# Fitting a minibinder to a DUF4468 protein from Epilithimonas

The site on this target, a DUF4468 domain-containing protein from Epilithimonas, posed a problem of mixed chemistry. Aliphatic and aromatic side chains lay among serines, threonines and stretches of loop backbone. Covering nonpolar groups is generally favorable, but it can also strip water from their polar neighbors, which then need new hydrogen-bond partners.

Target sequence: MKIKILILLVFVIQLFQSQNIEKIEFEHSNSIITGKGIKITIAPIRNNTKGKAKLAINKDGEEYTLRISREKFVNISNAIQKIKNDTIAVLDSYFDVSSSSITTNDNQQNKKSYYATHLTKNSQYCEKQKDFWYAAKLIIEAAKLRMEDLIGY

Starting binder, 84 residues: SKKVIIKLEILVDIYKRKGSELYDPAKKAYEAAQYADELEKRGKKEDIIYAKRLMKKTIFRLNILINDLNDKDFDEYERLVEEN

Computed backbone of the complex, before any changes:
């Protein structure tokens, strides 16, 4: 009986963690040679009965906004949480390659950041980068862009 | 630019004192920030453009280095930044 209560508490805590992301920020800076970048922010729309989220895009200074479903927001959030950072590998990379980050804020004001450098088409098959690639792909496609718009060059 | 260089100098000292694997990356970021500042001071349009782009890559690494600090070292970092 007390063991069943503890199992239920652990399960509730796990569900609560997945539902707590309130803001996602994606930022990508191309190589030093091209010097272009993309910034995308995603946040649930306050008082929206369907739970939709607003997606704000700045691509090389061109700004636009979109709305996405609660399901897409949850899918992006879950994909981000699978990313495992490799801090040394990122910091050892060449300075002139592309750099990308995903930052999440939860409802308790906790901030968590995820990083990648030198994203290419091969990153989707790389054990160290495939989860970041997939999360980035979901974000980019939600912005009505293609991964080719991110990693071209 | 001067603020980024100061922050990286502090992080280099912290990671050196700790014997951290992050000392070498912190030192490389510090050197990149100094080079970007030197290029910007040259005043040529091409150098200024490259310096700003290099500084952006350096700030990316600065943020990683800050985020890796434990609570005690982060408090020390913030205090030292404020003093400068």
């Amino acid at each position: 009986m007390k063991i069943k209560i503890l199992i239920l508490l652990v399960f509730v805590i796990q569900l609560f963690q997945s539902q707590n992301i309130e803001k996602i920020e994606f930022e990508h800076s191309n190589s030093i040679i091209t010097g272009k970048g993309i910034k995308i922010t995603i946040a649930p729309i306050r008082n929206n009965t369907k739970g939709k989220a607003k997606l704000a895009i700045n691509k090389d200074g061109e700004e636009y906004t979109l709305r996405i479903s609660r399901e897409k927001f949850v899918n992006i959030s879950n994909a981000i949480q699978k990313i495992k950072n490799d801090t040394i590998a990122v910091l050892d990379s060449y300075f002139d390659v592309s750099s990308s980050s995903i930052t999440t804020n939860d409802n308790q004001q906790n901030k968590k950041s995820y990083y990648a450098t030198h994203l290419t088409k091969n990153s989707q098959y790389c054990e160290k980068q495939k989860d970041f690639w997939y999360a980035a792909k979901l974000i980019i496609e939600a912005a009505k862009l293609r991964m080719e718009d991110l990693i071209g060059y | 630019s001067k603020k980024v260089i100061i922050k990286l100098e502090i992080l280099v000292d912290i990671y050196k004192r700790k014997g951290s694997e992050l000392y070498d990356p912190a030192k490389k970021a510090y050197e990149a920030a100094q080079y970007a500042d030197e290029l910007e001071k040259r005043g040529k349009k091409e150098d200024i453009i490259y310096a700003k782009r290099l500084m952006k890559k350096t700030i990316f690494r600065l943020n990683i280095l800050i985020n890796d600090l434990n609570d005690k070292d982060f408090d020390e970092y913030e205090r030292l930044v404020e003093e400068n």

The binder met the site with its third helix, supported by its second. All structures and outcomes described here were computed by a predictive model, not measured, and real binding may differ.

Each trial applied substitutions to the parent sequence, meaning the best design so far, and only improvements were carried forward. Because substitutions came in pairs, their separate contributions could only be inferred.

## Trial 1: Binder positions 22 and 32

Against the parent sequence, p.Leu22Tyr/p.Ala32Gly was predicted to be far worse. In helix 2, Leu22 had rested on target Ile88, whereas the bulkier tyrosine lay against Leu91. Glycine gave up most of alanine's contact with target Phe95, and binder Arg61 lost its hydrogen bond to the target's Ser93 side chain. Poorer packing and glycine's tendency to loosen helices may both have contributed.

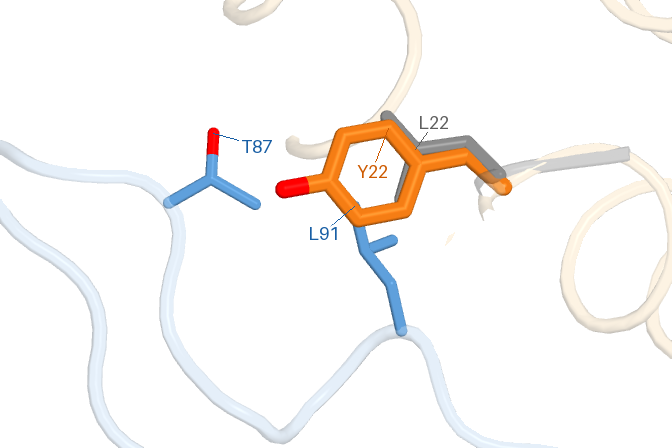
The p.Leu22Tyr site near target Thr87 and Leu91, with the old binder laid onto the new pose: old side chain gray, new one orange, target residues blue. The close-ups each come from a single predicted structure, whose polar contacts are dashed; some don't hold up in repeat predictions, and the text doesn't count them.

## Trial 2: Binder positions 32 and 57

One would expect p.Ala32Lys/p.Lys57Glu to bind about as tightly as the parent sequence. Lys32 preserved the contact with target Phe95. In helix 3, Lys57 had hydrogen-bonded to the target backbone at Ser29, Asn30 and Val97, and to the Ser29 and Ser99 hydroxyls. Glutamate instead bonded to the backbone of Asp96 and Val97, close to Asp96's like charge. New contacts, including binder Tyr50 with target Asp96, perhaps offset the losses. The pair was not kept.

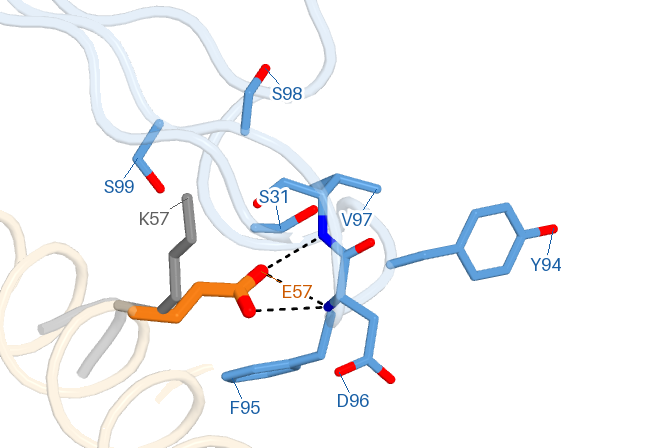
The p.Lys57Glu substitution among target Phe95, Asp96, Val97 and Ser99.

## Trial 3: Binder positions 64 and 68

In the model, p.Ile64Leu/p.Asp68Gly engaged the target less strongly than the parent sequence did. Leucine retained isoleucine's contacts with target Leu91 and Tyr115 and added Thr87 and Val90, while glycine lost only a glancing contact with Thr87. These contacts did not explain the decline, although glycine may have destabilized helix 3.

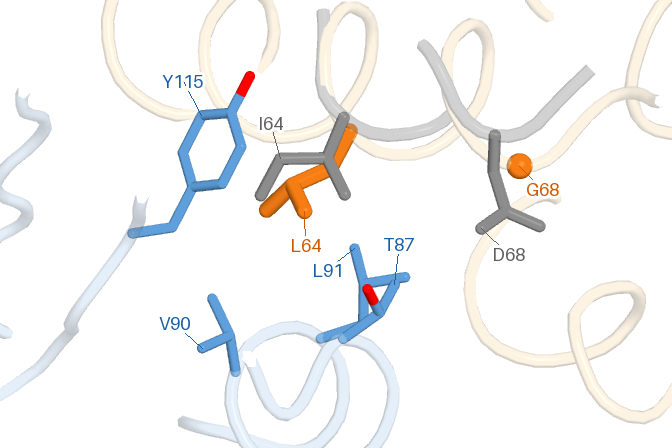
The p.Ile64Leu/p.Asp68Gly pair beside target Thr87, Val90, Leu91 and Tyr115.

## Trial 4: Binder positions 53 and 57

Relative to the parent sequence, p.Arg53Glu/p.Lys57Gln was predicted to reduce affinity. Arg53, in helix 3, had hydrogen-bonded to the backbone of target Ile32 and Ile33; glutamate, lacking arginine's donor groups, merely leaned on Ile32. Gln57 kept a bond to target Ser99 and touched Phe95, but made none of lysine's backbone bonds. Both positions thus released the target's loop backbone, a plausible cause of the decline.

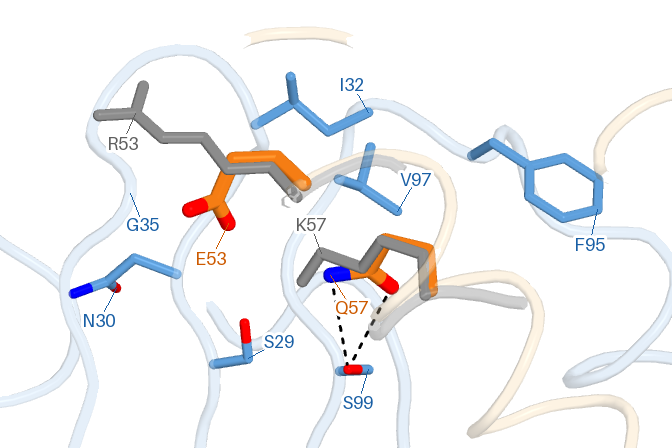
The p.Arg53Glu/p.Lys57Gln pair with target Ser29, Ile32, Phe95 and Ser99.

## Trial 5: Binder positions 57 and 61

With the parent sequence as reference, p.Lys57His/p.Arg61Ile was computed to be worse. Arg61, in helix 3, had done double duty, lying against target Leu91 and Phe95 while bonding to the Ser93 hydroxyl and the backbone of Ser93 and Tyr94. Isoleucine retained only the Leu91 contact. His57 bonded to target Ser93 and met Tyr94 and Phe95, apparently too little to replace the backbone bonds lost at both positions.

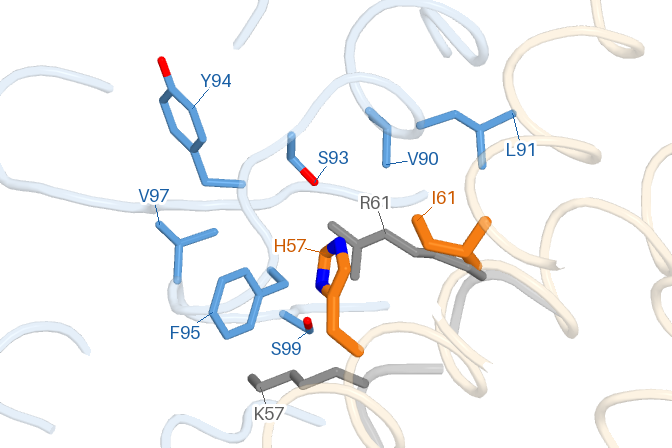
The p.Lys57His/p.Arg61Ile pair near target Leu91, Ser93, Tyr94 and Phe95.

## Trial 6: Binder positions 54 and 57

The p.Leu54His/p.Lys57Gln variant was expected to bind more weakly than the parent sequence. Leu54 had bridged target Ile32 and Phe95, but the more polar histidine reached only Phe95. Gln57 also settled against Phe95, without lysine's hydrogen bonds. Binder Tyr50 and Arg53 lost contacts too, suggesting a looser hold on the target's Ile32 loop that gains elsewhere did not repay.

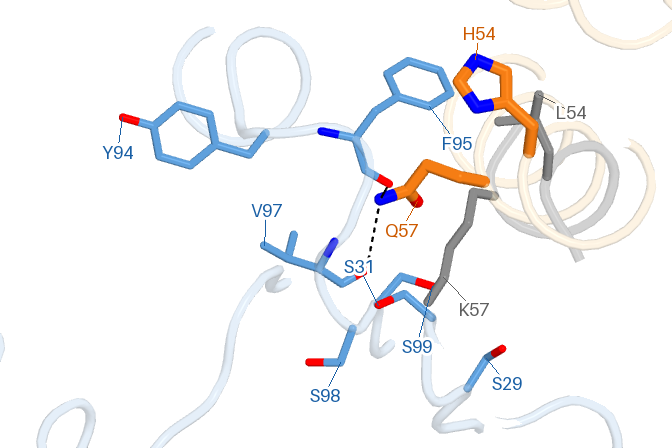
The p.Leu54His/p.Lys57Gln pair near target Ser29, Phe95, Val97 and Ser99.

## Trial 7: Binder positions 53 and 56

As modelled, p.Arg53Leu/p.Lys56Phe engaged the target far less strongly than the parent sequence did. Leu53 exchanged arginine's backbone bonds for purely nonpolar contact with target Ile32 and Phe95. Phe56 sat against target Ile32, whereas lysine had touched Ser29. Binder Tyr50 and Leu54 both lost contact with Ile32, so the new hydrophobic groups may simply have displaced existing packing while sacrificing hydrogen bonds.

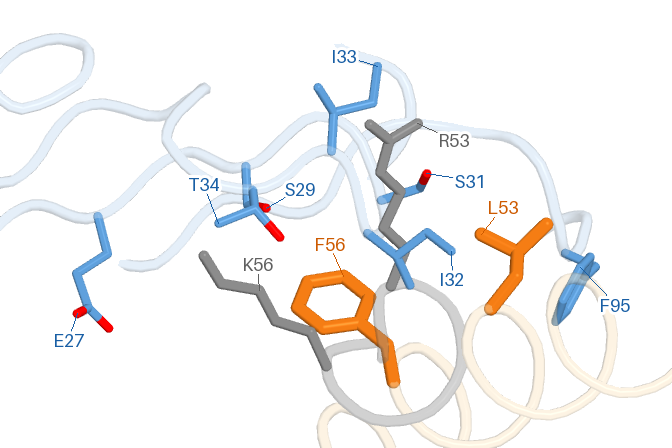
The p.Arg53Leu/p.Lys56Phe pair beside target Ser29, Ile32, Ile33 and Phe95.

## Trial 8: Binder positions 64 and 67

The p.Ile64Val/p.Asn67Gln change was predicted to enhance affinity over the parent sequence. The smaller valine still covered target Leu91 and Tyr115. Glutamine, a methylene longer than asparagine, traded a hydrogen bond to target Tyr115 for packing and a backbone bond at Ser113, in a strand. Binder Arg61 also gained a bond to the target's Leu91 backbone. Less bulk and longer reach may together have seated helix 3 better. This variant became the parent sequence.

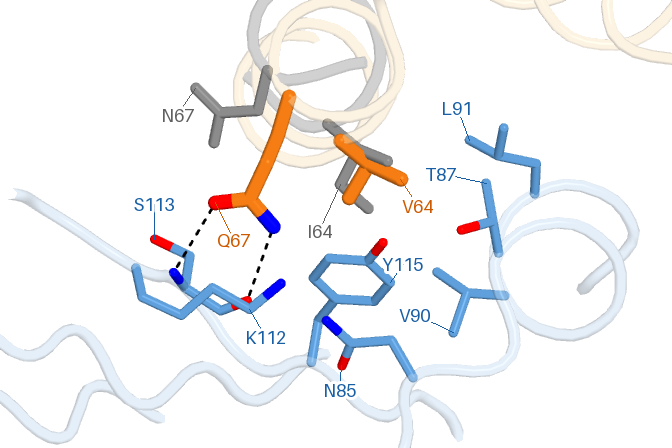
The p.Ile64Val/p.Asn67Gln pair with target Leu91, Ser113 and Tyr115.

## Trial 9: Binder positions 57 and 60

Set against the new parent sequence, p.Lys57Met/p.Phe60Gln was predicted to be far worse. Phe60, in helix 3, had spread across target Val90, Ser99, Tyr115 and Thr117. The variant could not be placed reliably, leaving its contacts unknown. Chemically, methionine could not donate lysine's hydrogen bonds, and glutamine lacked the ring's broad nonpolar face; either loss might have mattered.

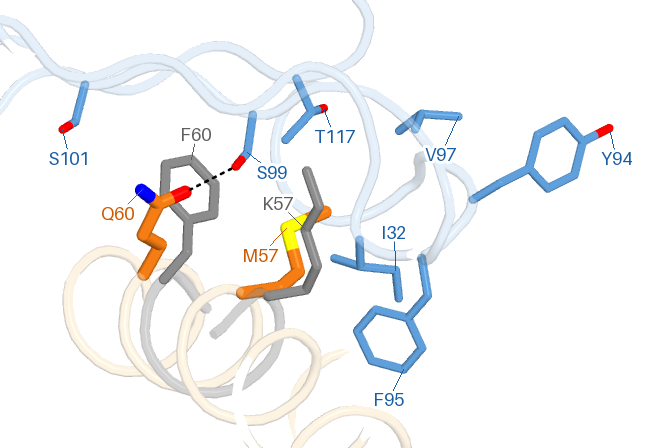
The p.Lys57Met/p.Phe60Gln pair with target Ile32, Val97, Ser99 and Thr117.

## Trial 10: Binder positions 25 and 60

One would expect p.Pro25Ser/p.Phe60Ile to bind far more weakly than the parent sequence. Pro25, in helix 2, had rested against target Leu91, a nonpolar partner less suited to serine. No trustworthy arrangement emerged for the variant. Keeping position 60 hydrophobic was insufficient in this pairing, which hinted that the flat ring mattered, though losing proline could also have been responsible.

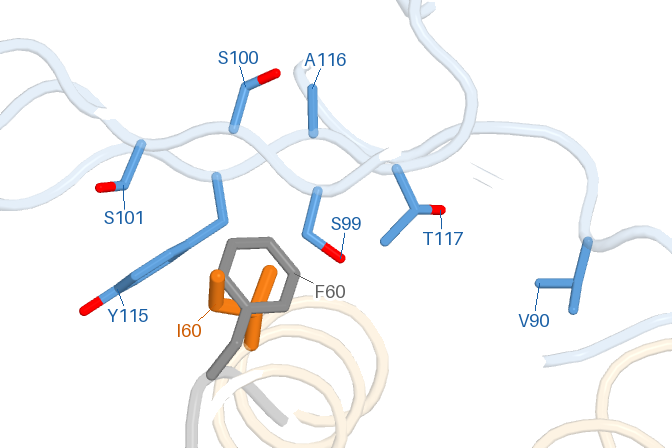
The p.Phe60Ile substitution with target Val90, Ser99, Tyr115 and Thr117.

## Trial 11: Binder positions 28 and 29

The p.Lys28Arg/p.Ala29Lys variant was computed to engage the target far less strongly than the parent sequence did. Both original helix 2 residues had only grazed target Phe95, and the variant's placement was uncertain, so contacts offered no explanation. A long, charged lysine may have fitted poorly where alanine had been.

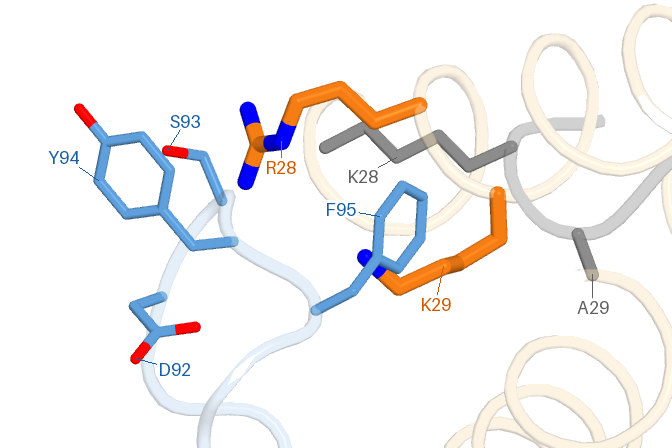
The p.Lys28Arg/p.Ala29Lys pair with target Asp92, Ser93, Tyr94 and Phe95.

## Trial 12: Binder positions 61 and 67

Compared with the parent sequence, p.Arg61Tyr/p.Gln67His greatly reduced predicted affinity. Tyr61 still covered target Leu91 and Phe95, but a bond to the Asp92 backbone replaced arginine's network with Leu91, Ser93 and Tyr94. His67 lay against target Tyr115 and lacked glutamine's bond to Ser113. The rigid rings seemed less able to position polar groups than the flexible side chains they replaced.

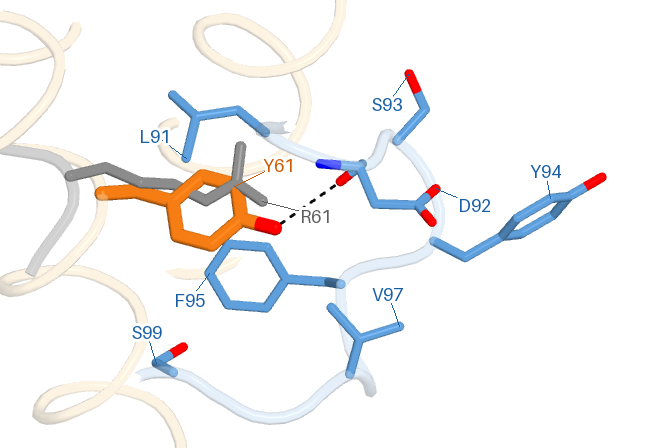
The p.Arg61Tyr substitution beside target Leu91, Asp92, Ser93 and Phe95.

## Trial 13: Binder positions 29 and 68

Against the parent sequence, p.Ala29Pro/p.Asp68Glu was predicted to be better. Proline nestled against target Phe95, which alanine had scarcely reached. Likewise, Asp68 had only brushed target Thr87, whereas the longer glutamate lay against it and hydrogen-bonded to both Thr87 and Tyr115. Binder Lys28 gained a salt bridge with target Asp92, although binder Arg61 lost its Leu91 backbone bond. The gains apparently outweighed that loss and proline's usual cost in a helix. This variant became the parent sequence.

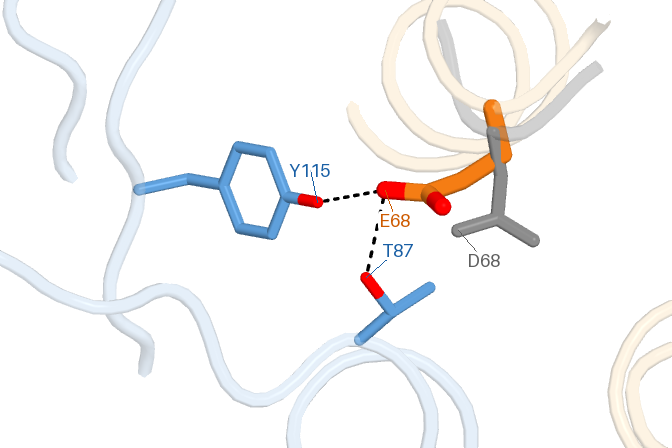
The p.Asp68Glu substitution beside target Thr87 and Tyr115.

## Trial 14: Binder positions 53 and 61

The p.Arg53Val/p.Arg61Glu variant was expected to bind far more weakly than the updated parent sequence. Arg53 had bonded to the target backbone at Ile32, and Arg61 at Ser93 and Tyr94. The model gave no dependable structure for the new complex. Neither replacement side chain could donate hydrogen bonds to backbone carbonyls, which may have loosened both loops' hold on the binder.

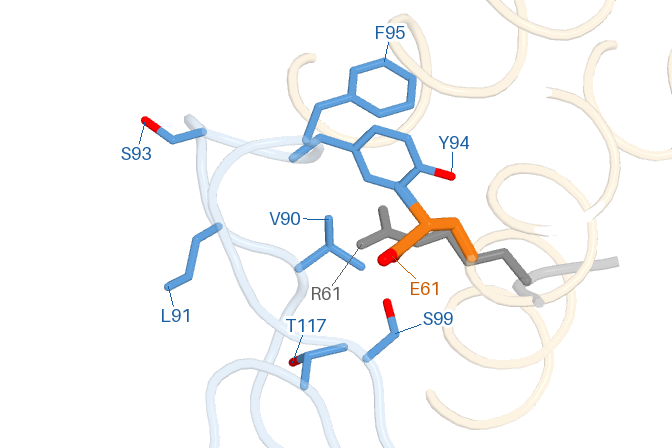
The p.Arg61Glu substitution with target Leu91, Ser93, Tyr94 and Phe95.

## Trial 15: Binder positions 32 and 61

In the prediction, p.Ala32Tyr/p.Arg61Leu engaged the target far less strongly than the parent sequence did. Leu61 touched target Val90 and Leu91 but supplied none of arginine's hydrogen bonds. Tyr32 kept alanine's contact with target Phe95, while binder Pro29 lost its own and binder Lys28 lost its salt bridge. Crowding along helix 2 may have compounded the missing polar bonds.

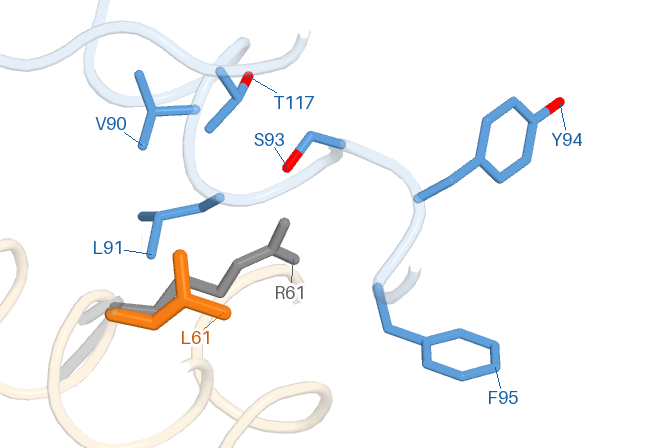
The p.Arg61Leu substitution near target Val90, Leu91, Ser93 and Phe95.

## Trial 16: Binder positions 64 and 68

The p.Val64Thr/p.Glu68Arg change sharply lowered modelled affinity relative to the parent sequence. Threonine, shaped like valine but polar, kept target Tyr115 and exchanged Leu91 for Val90. Arg68 lay along target Thr87 and Ile88 without glutamate's bonds to the Thr87 and Tyr115 hydroxyls. Losing that acceptor, along with several helix 2 contacts, probably outweighed a new salt bridge between binder Lys56 and target Glu27.

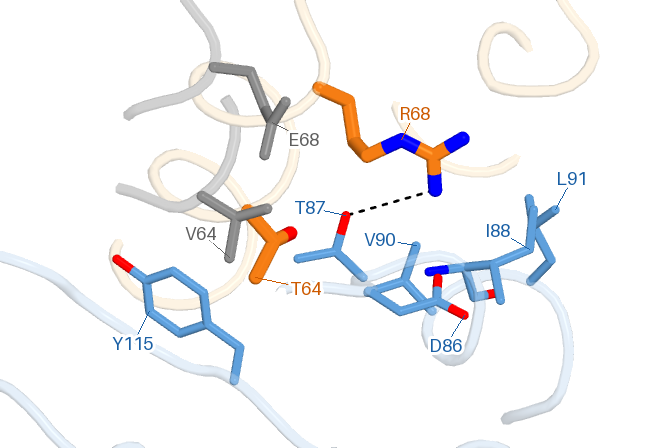
The p.Val64Thr/p.Glu68Arg pair near target Thr87, Ile88, Val90 and Tyr115.

## Trial 17: Binder positions 32 and 53

With the parent sequence as reference, p.Ala32Thr/p.Arg53Glu was computed to be far worse. Binder Ala32 had touched target Phe95, and Arg53 had held target Ile32 through packing and a backbone bond. The new complex was too uncertain to interpret. Glutamate again removed a hydrogen-bond donor, and branched threonine may have suited helix 2 less well than alanine.

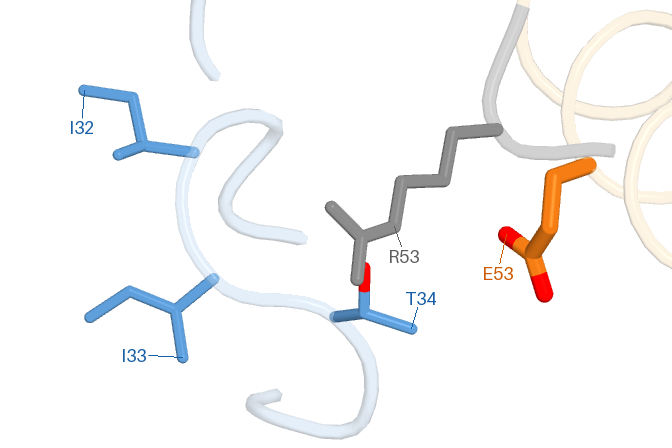
The p.Arg53Glu substitution with target Ile32, Ile33 and Thr34.

## Trial 18: Binder positions 29 and 61

One would expect p.Pro29Ala/p.Arg61Tyr to bind much more weakly than the parent sequence. Restoring alanine removed proline's contact with target Phe95. Tyr61 mimicked much of arginine's role, covering target Leu91 and Phe95 and bonding to Leu91 and Ser93, but missed the Tyr94 backbone. Binder Lys57 also lost its backbone bonds to target Ser29 and Asn30, so part of the cost may have arisen away from the substitutions.

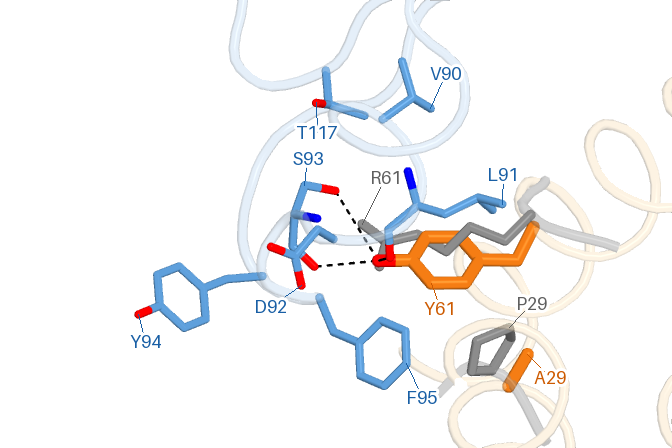
The p.Pro29Ala/p.Arg61Tyr pair beside target Leu91, Ser93, Tyr94 and Phe95.

## Trial 19: Binder positions 61 and 68

As modelled, p.Arg61Leu/p.Glu68Tyr engaged the target far less strongly than the parent sequence did. Of arginine's target partners, leucine retained only Phe95. Tyr68 lay against target Ile88 and bonded to its backbone, abandoning glutamate's bonds to Thr87 and Tyr115. The salt bridge from binder Lys28 also disappeared. New packing on target Tyr115 apparently could not repay these polar losses.

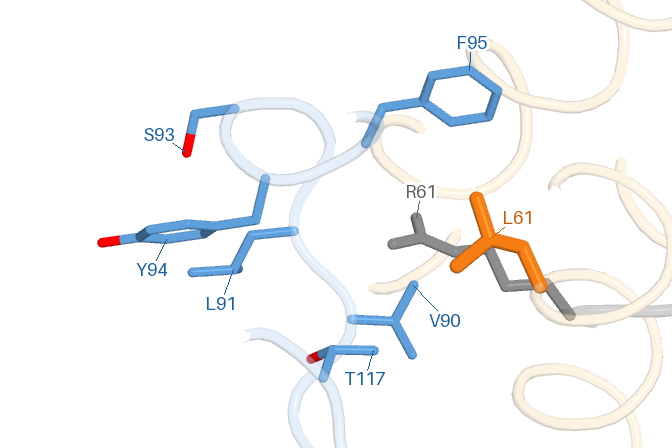
The p.Arg61Leu substitution with target Leu91, Ser93, Tyr94 and Phe95.

## What this target wants from a binder

The best design carried p.Ala29Pro/p.Ile64Val/p.Asn67Gln/p.Asp68Glu, from trials 8 and 13. It was predicted to be far better than the starting binder, and its interface was modelled with confidence.

Final sequence: SKKVIIKLEILVDIYKRKGSELYDPAKKPYEAAQYADELEKRGKKEDIIYAKRLMKKTIFRLNVLIQELNDKDFDEYERLVEEN

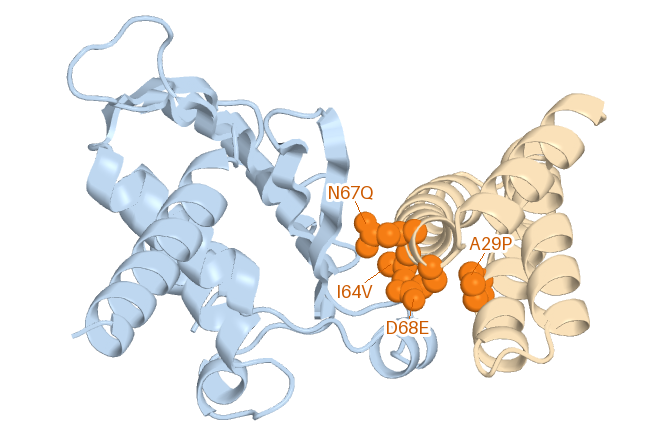
The whole final complex, with the target pale blue, the binder pale orange and side chains that differ from the start as orange spheres.

The predictions favored a third helix that combined nonpolar packing with hydrogen bonds to the target backbone. Long donors served the loops: binder Arg53 at target Ile32, Lys57 at target Ser29, Asn30 and Val97, and Arg61 at target Ser93 and Tyr94. Every pair that replaced either arginine fared worse. Positive charge at position 57 seemed less essential, since a variant with glutamate there still bonded to backbone and roughly held its ground.

For packing, the favored binder placed aromatic Phe60 across target Val90 and the adjacent strands, and compact Val64 against target Leu91 and Tyr115. Helix 2 added Leu22 on target Ile88, Pro25 on target Leu91, and Pro29 and Ala32 on target Phe95. Farther along helix 3, the predictions preferred polar side chains with extra reach: Gln67 for the target's Ser113 backbone, and Glu68 for its Thr87 and Tyr115 hydroxyls.

With the caution that no substitution was tested alone, the predictions argued against trading backbone-binding side chains for hydrophobic bulk, removing the ring at binder position 60, making positions 25 or 64 polar, and putting glycine into the contacting helices.